# A nanobody against a Fulvivirga response regulator

A phenylalanine sits in a helical stretch of our target, with isoleucines close by, a run of aspartates just before it, and a methionine and a lysine further along. That aromatic ring is our landmark on a response regulator from Fulvivirga, of which the sequence here may be a single domain.

Here is the target: MKDTPLILLVEDDDIDAFIVHTMLLKFCGNCNIIRLKNGAEATDYFKNNTNQRPSIVLLDLIMPRMDGKEFLSEMQKDGELSKLPIVILSSSSSFCDMQECEDKGVLKYFVKPLTPDISKEIIHLASVA

And here is the starting binder, a 120-residue nanobody: QVQLQESGGGLVQPGGSLRLSCTASESIDNLLVMGWYRQISGKERELVARIGVSPDLTDYSDSVKGRFTITRDNTKNTVYLQMNSLKRGDTAVYYCNALLLTPDSLPPIWGQGTQVTVSS

The predicted pose of the binder on its target:
Amino acid sequence: MKDTPLILLVEDDDIDAFIVHTMLLKFCGNCNIIRLKNGAEATDYFKNNTNQRPSIVLLDLIMPRMDGKEFLSEMQKDGELSKLPIVILSSSSSFCDMQECEDKGVLKYFVKPLTPDISKEIIHLASVA
Amino acid sequence: QVQLQESGGGLVQPGGSLRLSCTASESIDNLLVMGWYRQISGKERELVARIGVSPDLTDYSDSVKGRFTITRDNTKNTVYLQMNSLKRGDTAVYYCNALLLTPDSLPPIWGQGTQVTVSS
Repeated sequence: MKDTPLILLVEDDDIDAFIVHTMLLKFCGNCNIIRLKNGAEATDYFKNNTNQRPSIVLLDLIMPRMDGKEFLSEMQKDGELSKLPIVILSSSSSFCDMQECEDKGVLKYFVKPLTPDISKEIIHLASVA
Repeated sequence: QVQLQESGGGLVQPGGSLRLSCTASESIDNLLVMGWYRQISGKERELVARIGVSPDLTDYSDSVKGRFTITRDNTKNTVYLQMNSLKRGDTAVYYCNALLLTPDSLPPIWGQGTQVTVSS
């Protein structure tokens, strides 16, 4: 049995974060979900938790205070963070956004709204990473 | 199956107030998020306000912040949108929306809509 999956949710919207947290825990009651509201919280998390590698980073591209694309680019510049599996959950269905994320090696791109099928797939990805 | 019924729309002058109500056919304790969207003629439906199970968990579009307040009354199975300082640009059909926790309730449930017209 693998360790309890750790999912880092990067999402600045409280309602969207609540939806993601509630839906994922419905299908994975033992998952550990930590929400990061922005890049500063993410930076603090990675500085303070060097022994605790997340199973995936679930990232919203559309964030008012920080562009999710900018955050994705910053993660790719770090040698250890660039190895983390990144899953996108975003309101954007733009082919340009999807292609840009694919070119940067994200594991999967999902378009909101979060459905039970997407939730189960996210949990599957987290358990095999 | 949960159904949503909106009420409270109507004609109001600029600067006026209206209160929209959205009543669910069943208990709203299982409604994860409820909210209001609006469709301005010729445009896509847009978010106005949302509220989670906690009354403090709210979200507003920038265009309505400070003017509109969303509240939730679980004893009446109703969500309210208090709309103050109405502007002509607020004229739209307003739709109540709910997201249930269970798979049977996905995608989100929509009401039939209620017209709000801001005109002098």

We number each chain sequentially, without an antibody numbering scheme, so the landmark is target F18. The site takes in the helical residues from D14 to F27, the loop residue D13, and a second segment from P113 to K120.

Every structure and binding outcome you will meet comes from a predictive model, not from a measurement. Each variant is built on the running best and compared with it. Substitutions are always in the binder, and we begin with a design that the model cannot place confidently on the target.

## V33F/G52Y

Let's begin with aromatic rings, replacing V33 in CDR1 and G52 in CDR2. Without a dependable pose, we cannot say what either original residue touches.

The pair is predicted to destabilize the complex, and we keep the starting design. The placement stays uncertain, so we cannot tell whether the added bulk is responsible.

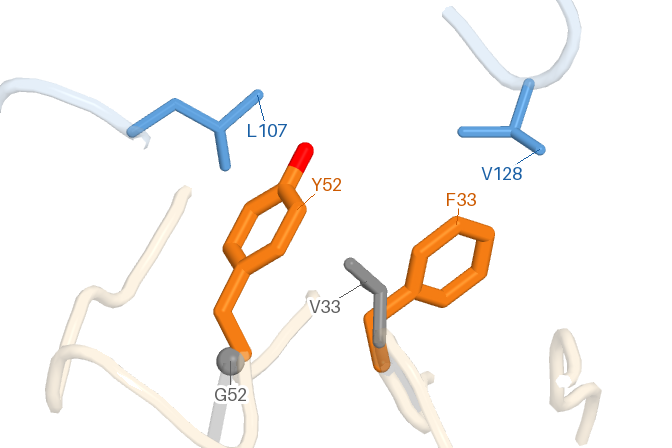
V33F/G52Y near target L107 and V128, with the old binder overlaid on the new pose, old side chains in gray, new ones in orange and target residues in blue. Throughout, dashed lines are the polar contacts of just the one model drawn; some don't hold up in repeat predictions, and the text doesn't count them.

## L57I/L100R

Here L57 in CDR2 becomes its isomer, isoleucine, and L100 in CDR3 becomes a positively charged arginine. Neither leucine has a known partner.

By the score, this variant is inferior to the start. It too lacks a reliable pose, which leaves no contacts to explain the result.

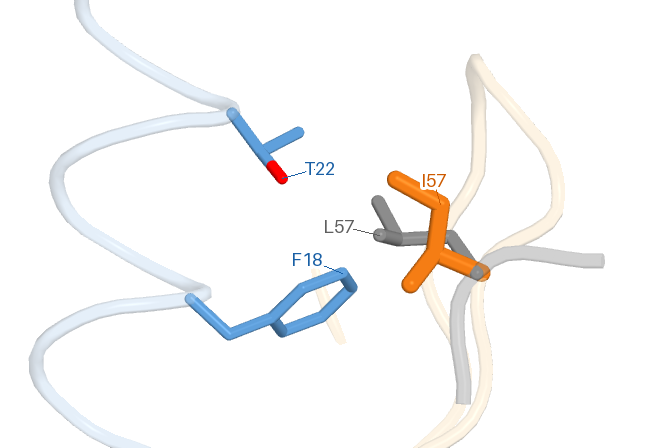
L57I with target F18 and T22, the old binder superimposed on the new pose.

## R50H/G52L

Now we stay within CDR2, shortening R50 to a mostly neutral histidine and giving G52 a leucine side chain. The original contacts are again unknown.

These substitutions are computed to be unfavorable, and the binder still finds no clear position. Lost charge or added bulk could matter, but we cannot separate them.

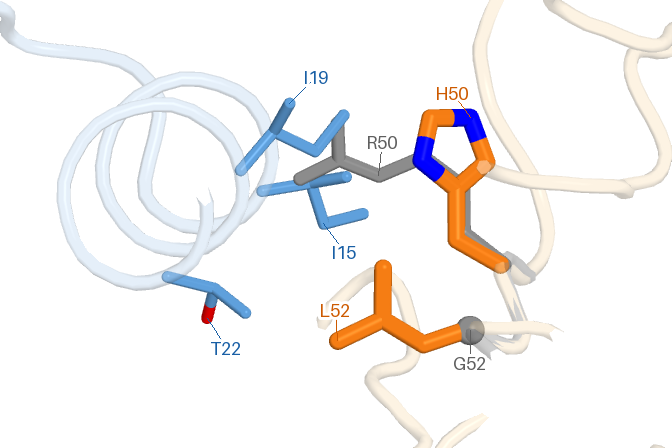
R50H/G52L with target I15, I19 and T22, the old binder overlaid on the new pose.

## L32I/D59P

This variant moves the branch point of L32 in CDR1 and replaces the acidic D59 in CDR2 with proline. We have no contacts to assign to either starting residue.

The prediction is a destabilized complex, so the start remains the running best. Both new residues restrict the backbone, though with no trustworthy pose that is only a possible cause.

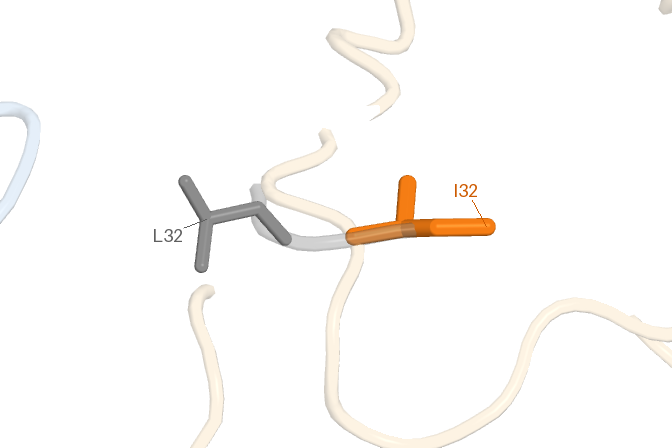
L32I, with the old binder overlaid on the new pose and no target residue near enough to draw.

## G52A/D59I/T102G

In CDR2, G52 gains a methyl group and D59 becomes a hydrophobic isoleucine, while in CDR3, T102 loses its side chain. All three begin without defined partners.

Together they are predicted to stabilize the complex, and this becomes the running best. We now have a pose to read. Binder A52 rests against target F18, binder I59 lies against target I15, and binder G102 grazes target F27 and P116.

Why might this work? Alanine offers the ring a small nonpolar surface, and isoleucine suits I15 better than a charged group would. Removing D59 may also ease repulsion from the target's aspartates. The substitutions arrive together, however, so they share the credit.

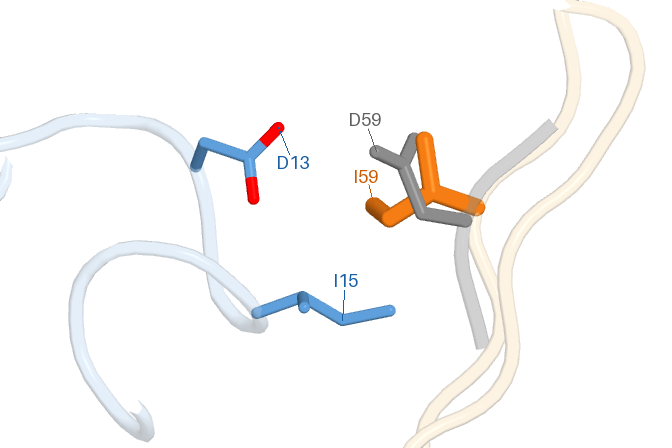
D59I beside target D13 and I15.

## V33L/L99V/L101M

Next, consider three exchanges among hydrophobic residues. Binder V33 sits against target I15 and I19, binder L99 also meets I19, and binder L101 lies along target M23 and K26.

The variant is far inferior by the score, and we set it aside. The model can no longer place the binder with confidence. All three side chains remain nonpolar, so the inference is that shape matters somewhere in this group.

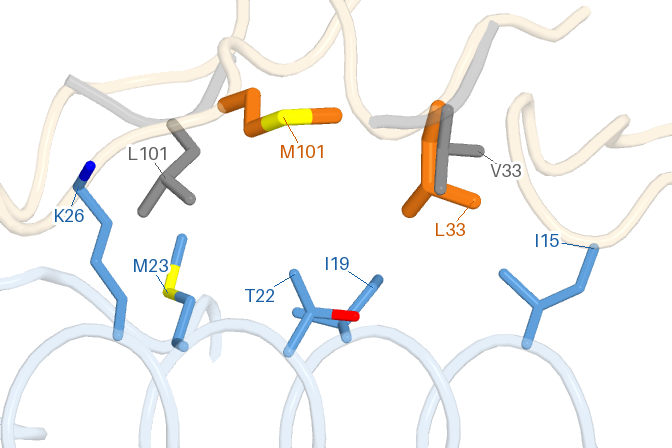
L101M and V33L with target I15, I19, T22, M23 and K26, the variant overlaid on the earlier design's pose.

## L101R/S105K

These substitutions bring positive charge into CDR3. Binder L101 is the partner of target M23 and K26, while binder S105 only skims target T115, P116 and D117.

The computed effect is strongly unfavorable, and the pose dissolves into uncertainty. Arginine would put a charge against a methionine and beside a lysine, plausibly a poor match. Still, methionine at 101 also appears in a losing variant, so charge may not be the whole story, and K105 may contribute.

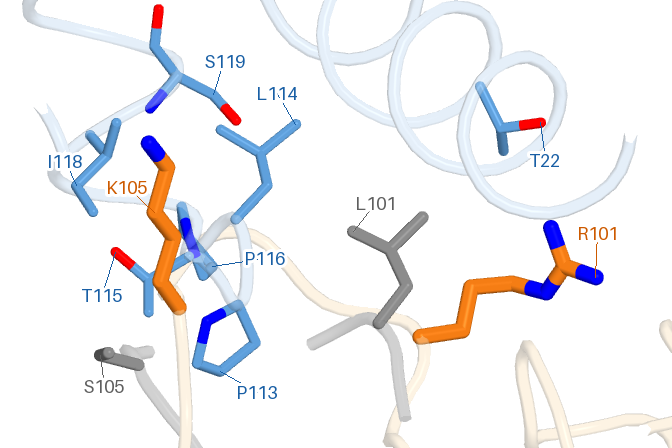
L101R/S105K with target T22, P113 to P116, I118 and S119, the variant superimposed on the earlier design's pose.

## I51V/L57I/L99I

Again we rearrange aliphatic side chains. Binder I51 just reaches target I15, binder L57 leans on target D14, and binder L99 covers target I19.

By the score, the result is about even, and the running best stays. V51 keeps its faint touch on I15, and I57 meets both D14 and I15. I99 loosens its contact with I19, while binder L106 settles against target M23. Small gains and losses may be cancelling out.

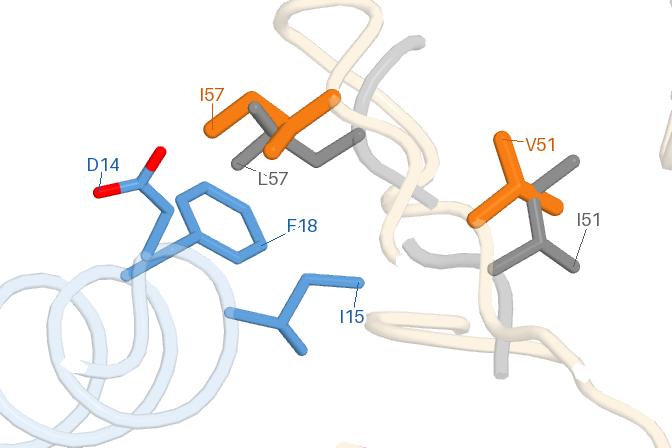
L57I and I51V with target D14, I15 and F18.

## V33R/P55I/L101P

Here each of the three loops changes. Binder V33 contacts target I15 and I19, binder P55 rests on target F18, and binder L101 contacts target M23 and K26.

This combination is predicted to destabilize the complex severely, and no convincing pose survives. We can suspect all three substitutions. Arginine brings charge to a pair of isoleucines, removing P55 frees the backbone beside F18, and proline at 101 cannot reach as far as leucine.

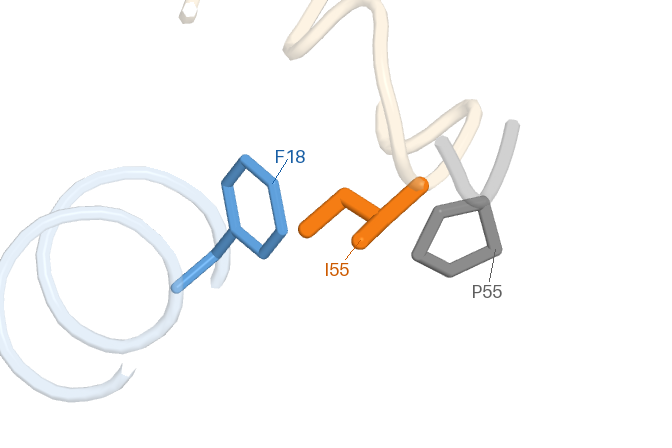
P55I with target F18, the variant overlaid on the earlier design's pose.

## A52G/G102T/S105A

Now positions 52 and 102 return to their starting residues, and S105 loses its hydroxyl. Binder A52 is against target F18, G102 lightly touches target F27 and P116, and S105 brushes target T115 to D117.

We get a variant that is far inferior by the score and has no secure placement. Notice that I59 is still present, so it cannot hold the pose by itself in this setting. A52 or G102 probably matters, although the simultaneous S105A keeps us from being sure.

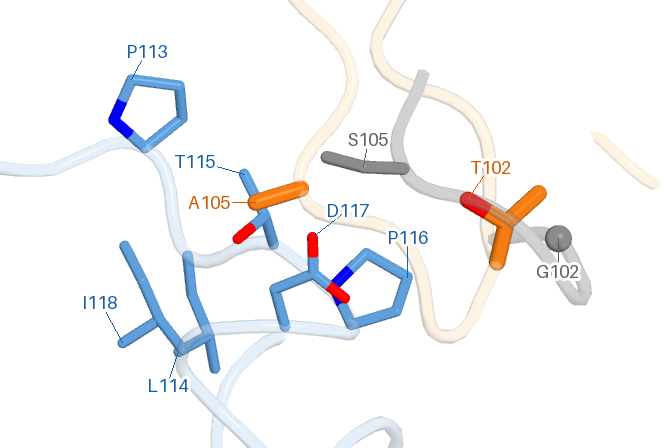
S105A and G102T with target P113 to I118, the variant overlaid on the earlier design's pose.

## I51R/L57F/L100I

This variant puts a charge at 51, a ring at 57 and an isoleucine at 100. Binder I51 makes marginal contact with target I15, L57 lies against target D14, and L100 has no consistent partner.

The set is computed to be unfavorable, and confidence in the pose is lost. Since V51 and I57 are tolerated together, the larger arginine and phenylalanine may be crowding CDR2. An effect of I100 remains possible.

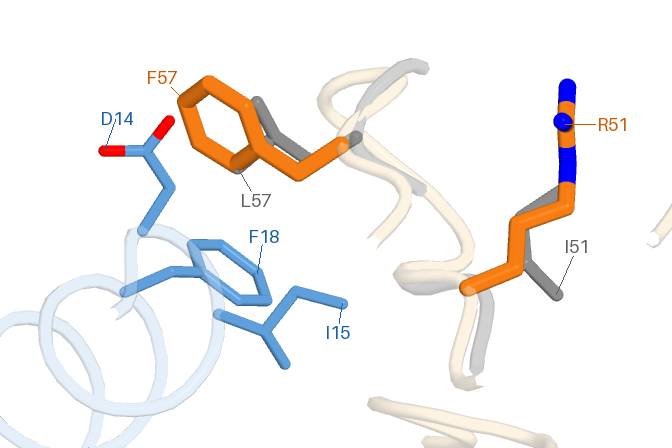
L57F and I51R with target D14, I15 and F18, the variant superimposed on the earlier design's pose.

## P103D

Take a single substitution in CDR3. Binder P103, which makes only glancing contact with target K120, becomes aspartate.

The model predicts that this stabilizes the complex, and we carry it forward in the running best. D103 forms a salt bridge with target K26, and binder S105 now sits firmly against target T115. This time the gain belongs to one substitution. The charge pair is the likely reason, perhaps helped by a loop released from proline's constraint.

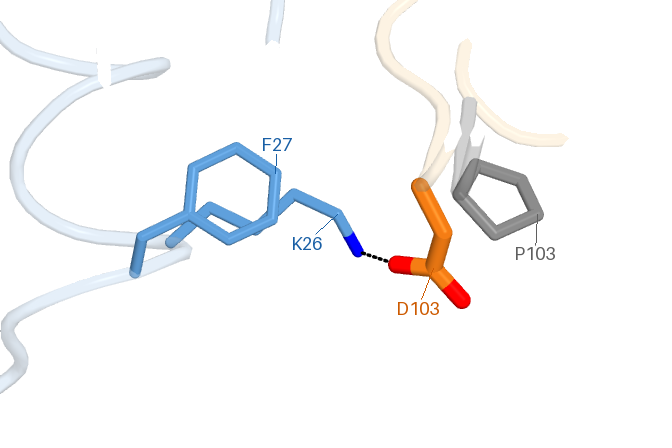
P103D with target K26 and F27.

## S105Y

Binder S105, now resting on target T115, becomes the much larger tyrosine.

The score is essentially unchanged, so we keep the serine. Y105 also lies against T115, and elsewhere binder L57 picks up target F18. There seems to be room for a ring here, but filling it brings no clear predicted benefit on its own.

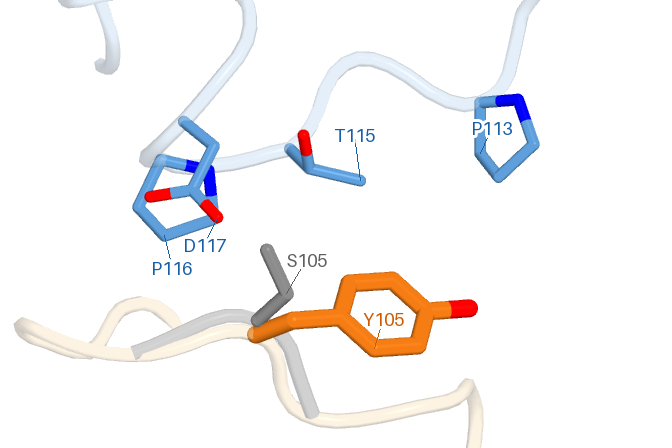
S105Y with target P113, T115, P116 and D117.

## L32Q/S54V

Here one position becomes more polar and another less so. Binder L32 sits against target F18 and T22, and binder S54 is at the very edge of F18.

A large destabilization of the complex is predicted, with no dependable pose left. Glutamine's amide is probably a poor replacement for leucine against the ring, though the branched valine could also disturb the CDR2 turn.

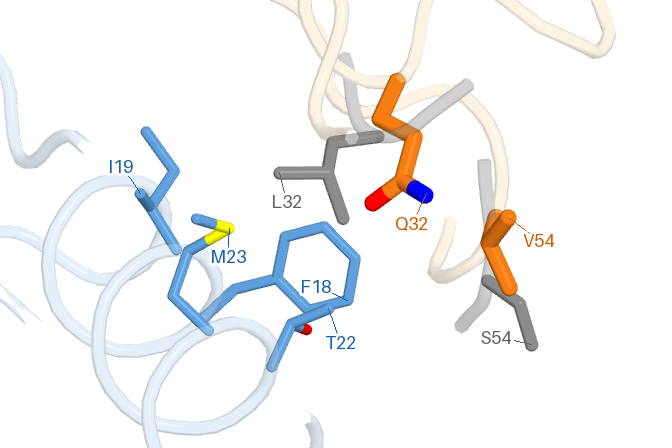
L32Q/S54V with target F18, I19, T22 and M23, the variant overlaid on the earlier design's pose.

## L100R/S105Y

Two substitutions we have met separately now come together in CDR3. Binder L100 has no lasting contact with the target, and binder S105 rests on target T115.

This variant is far superior by the score and takes over as the running best. Y105 now spans target P113 as well as T115. Binder L57 gains target F18, while binder L99 gives up its packing against target I19.

Because tyrosine alone makes little difference, the comparison points to R100, at least in the company of Y105. Yet R100 has no steady target partner, so its contacts do not explain the gain. It may reshape the loop or complement the target's acidic character from a distance. Context seems to matter, since the same arginine, paired with L57I, does not help the starting design.

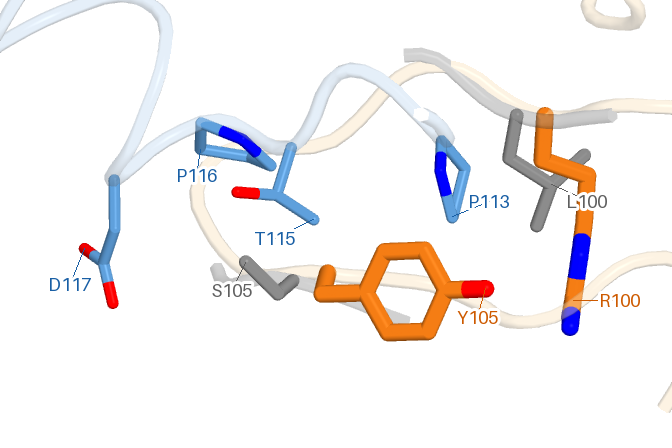
S105Y and L100R with target P113, T115, P116 and D117.

## The resulting design

That last variant is the best overall. It carries G52A/D59I/L100R/T102G/P103D/S105Y and is far superior to the start by the score, although its predicted interface is only moderately confident.

Its sequence is: QVQLQESGGGLVQPGGSLRLSCTASESIDNLLVMGWYRQISGKERELVARIAVSPDLTIYSDSVKGRFTITRDNTKNTVYLQMNSLKRGDTAVYYCNALRLGDDYLPPIWGQGTQVTVSS

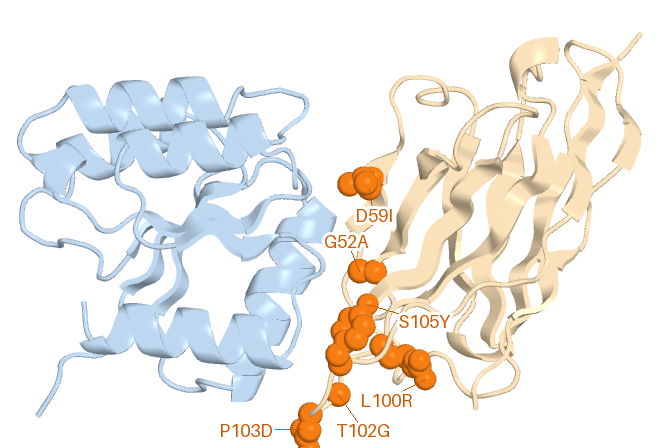
The whole final complex, with the target in pale blue, the binder in pale orange and the side chains that differ from the start as orange spheres.

## What this target wants from a binder

The predictions favor a nonpolar cradle around our landmark, target F18, built from binder L32, V33, A52, P55 and L57. L32 extends to target I19 and T22, V33 covers target I15 and I19, and I59 meets target D13 and I15. Aliphatic side chains and proline suit this patch, with a small one at 52.

On either side, the predictions favor complementary charges. Binder R50 forms salt bridges with target D13 and D16 while lying against I15, and binder D103 pairs with target K26. In CDR3, they also favor leucine at 101 against target M23 and K26, glycine at 102, and arginine at 100 together with a tyrosine at 105 that covers target P113 and T115.

The cautions are less certain, because they come from substitutions made in groups. The predictions argue against polar or charged residues at binder positions 32, 33 and 101, bulky ones at 51, 52 and 57, and the loss of R50 or P55. Even a swap between hydrophobic residues deserves care at 33 and 101, where the modelled fit may depend on shape as much as on chemistry.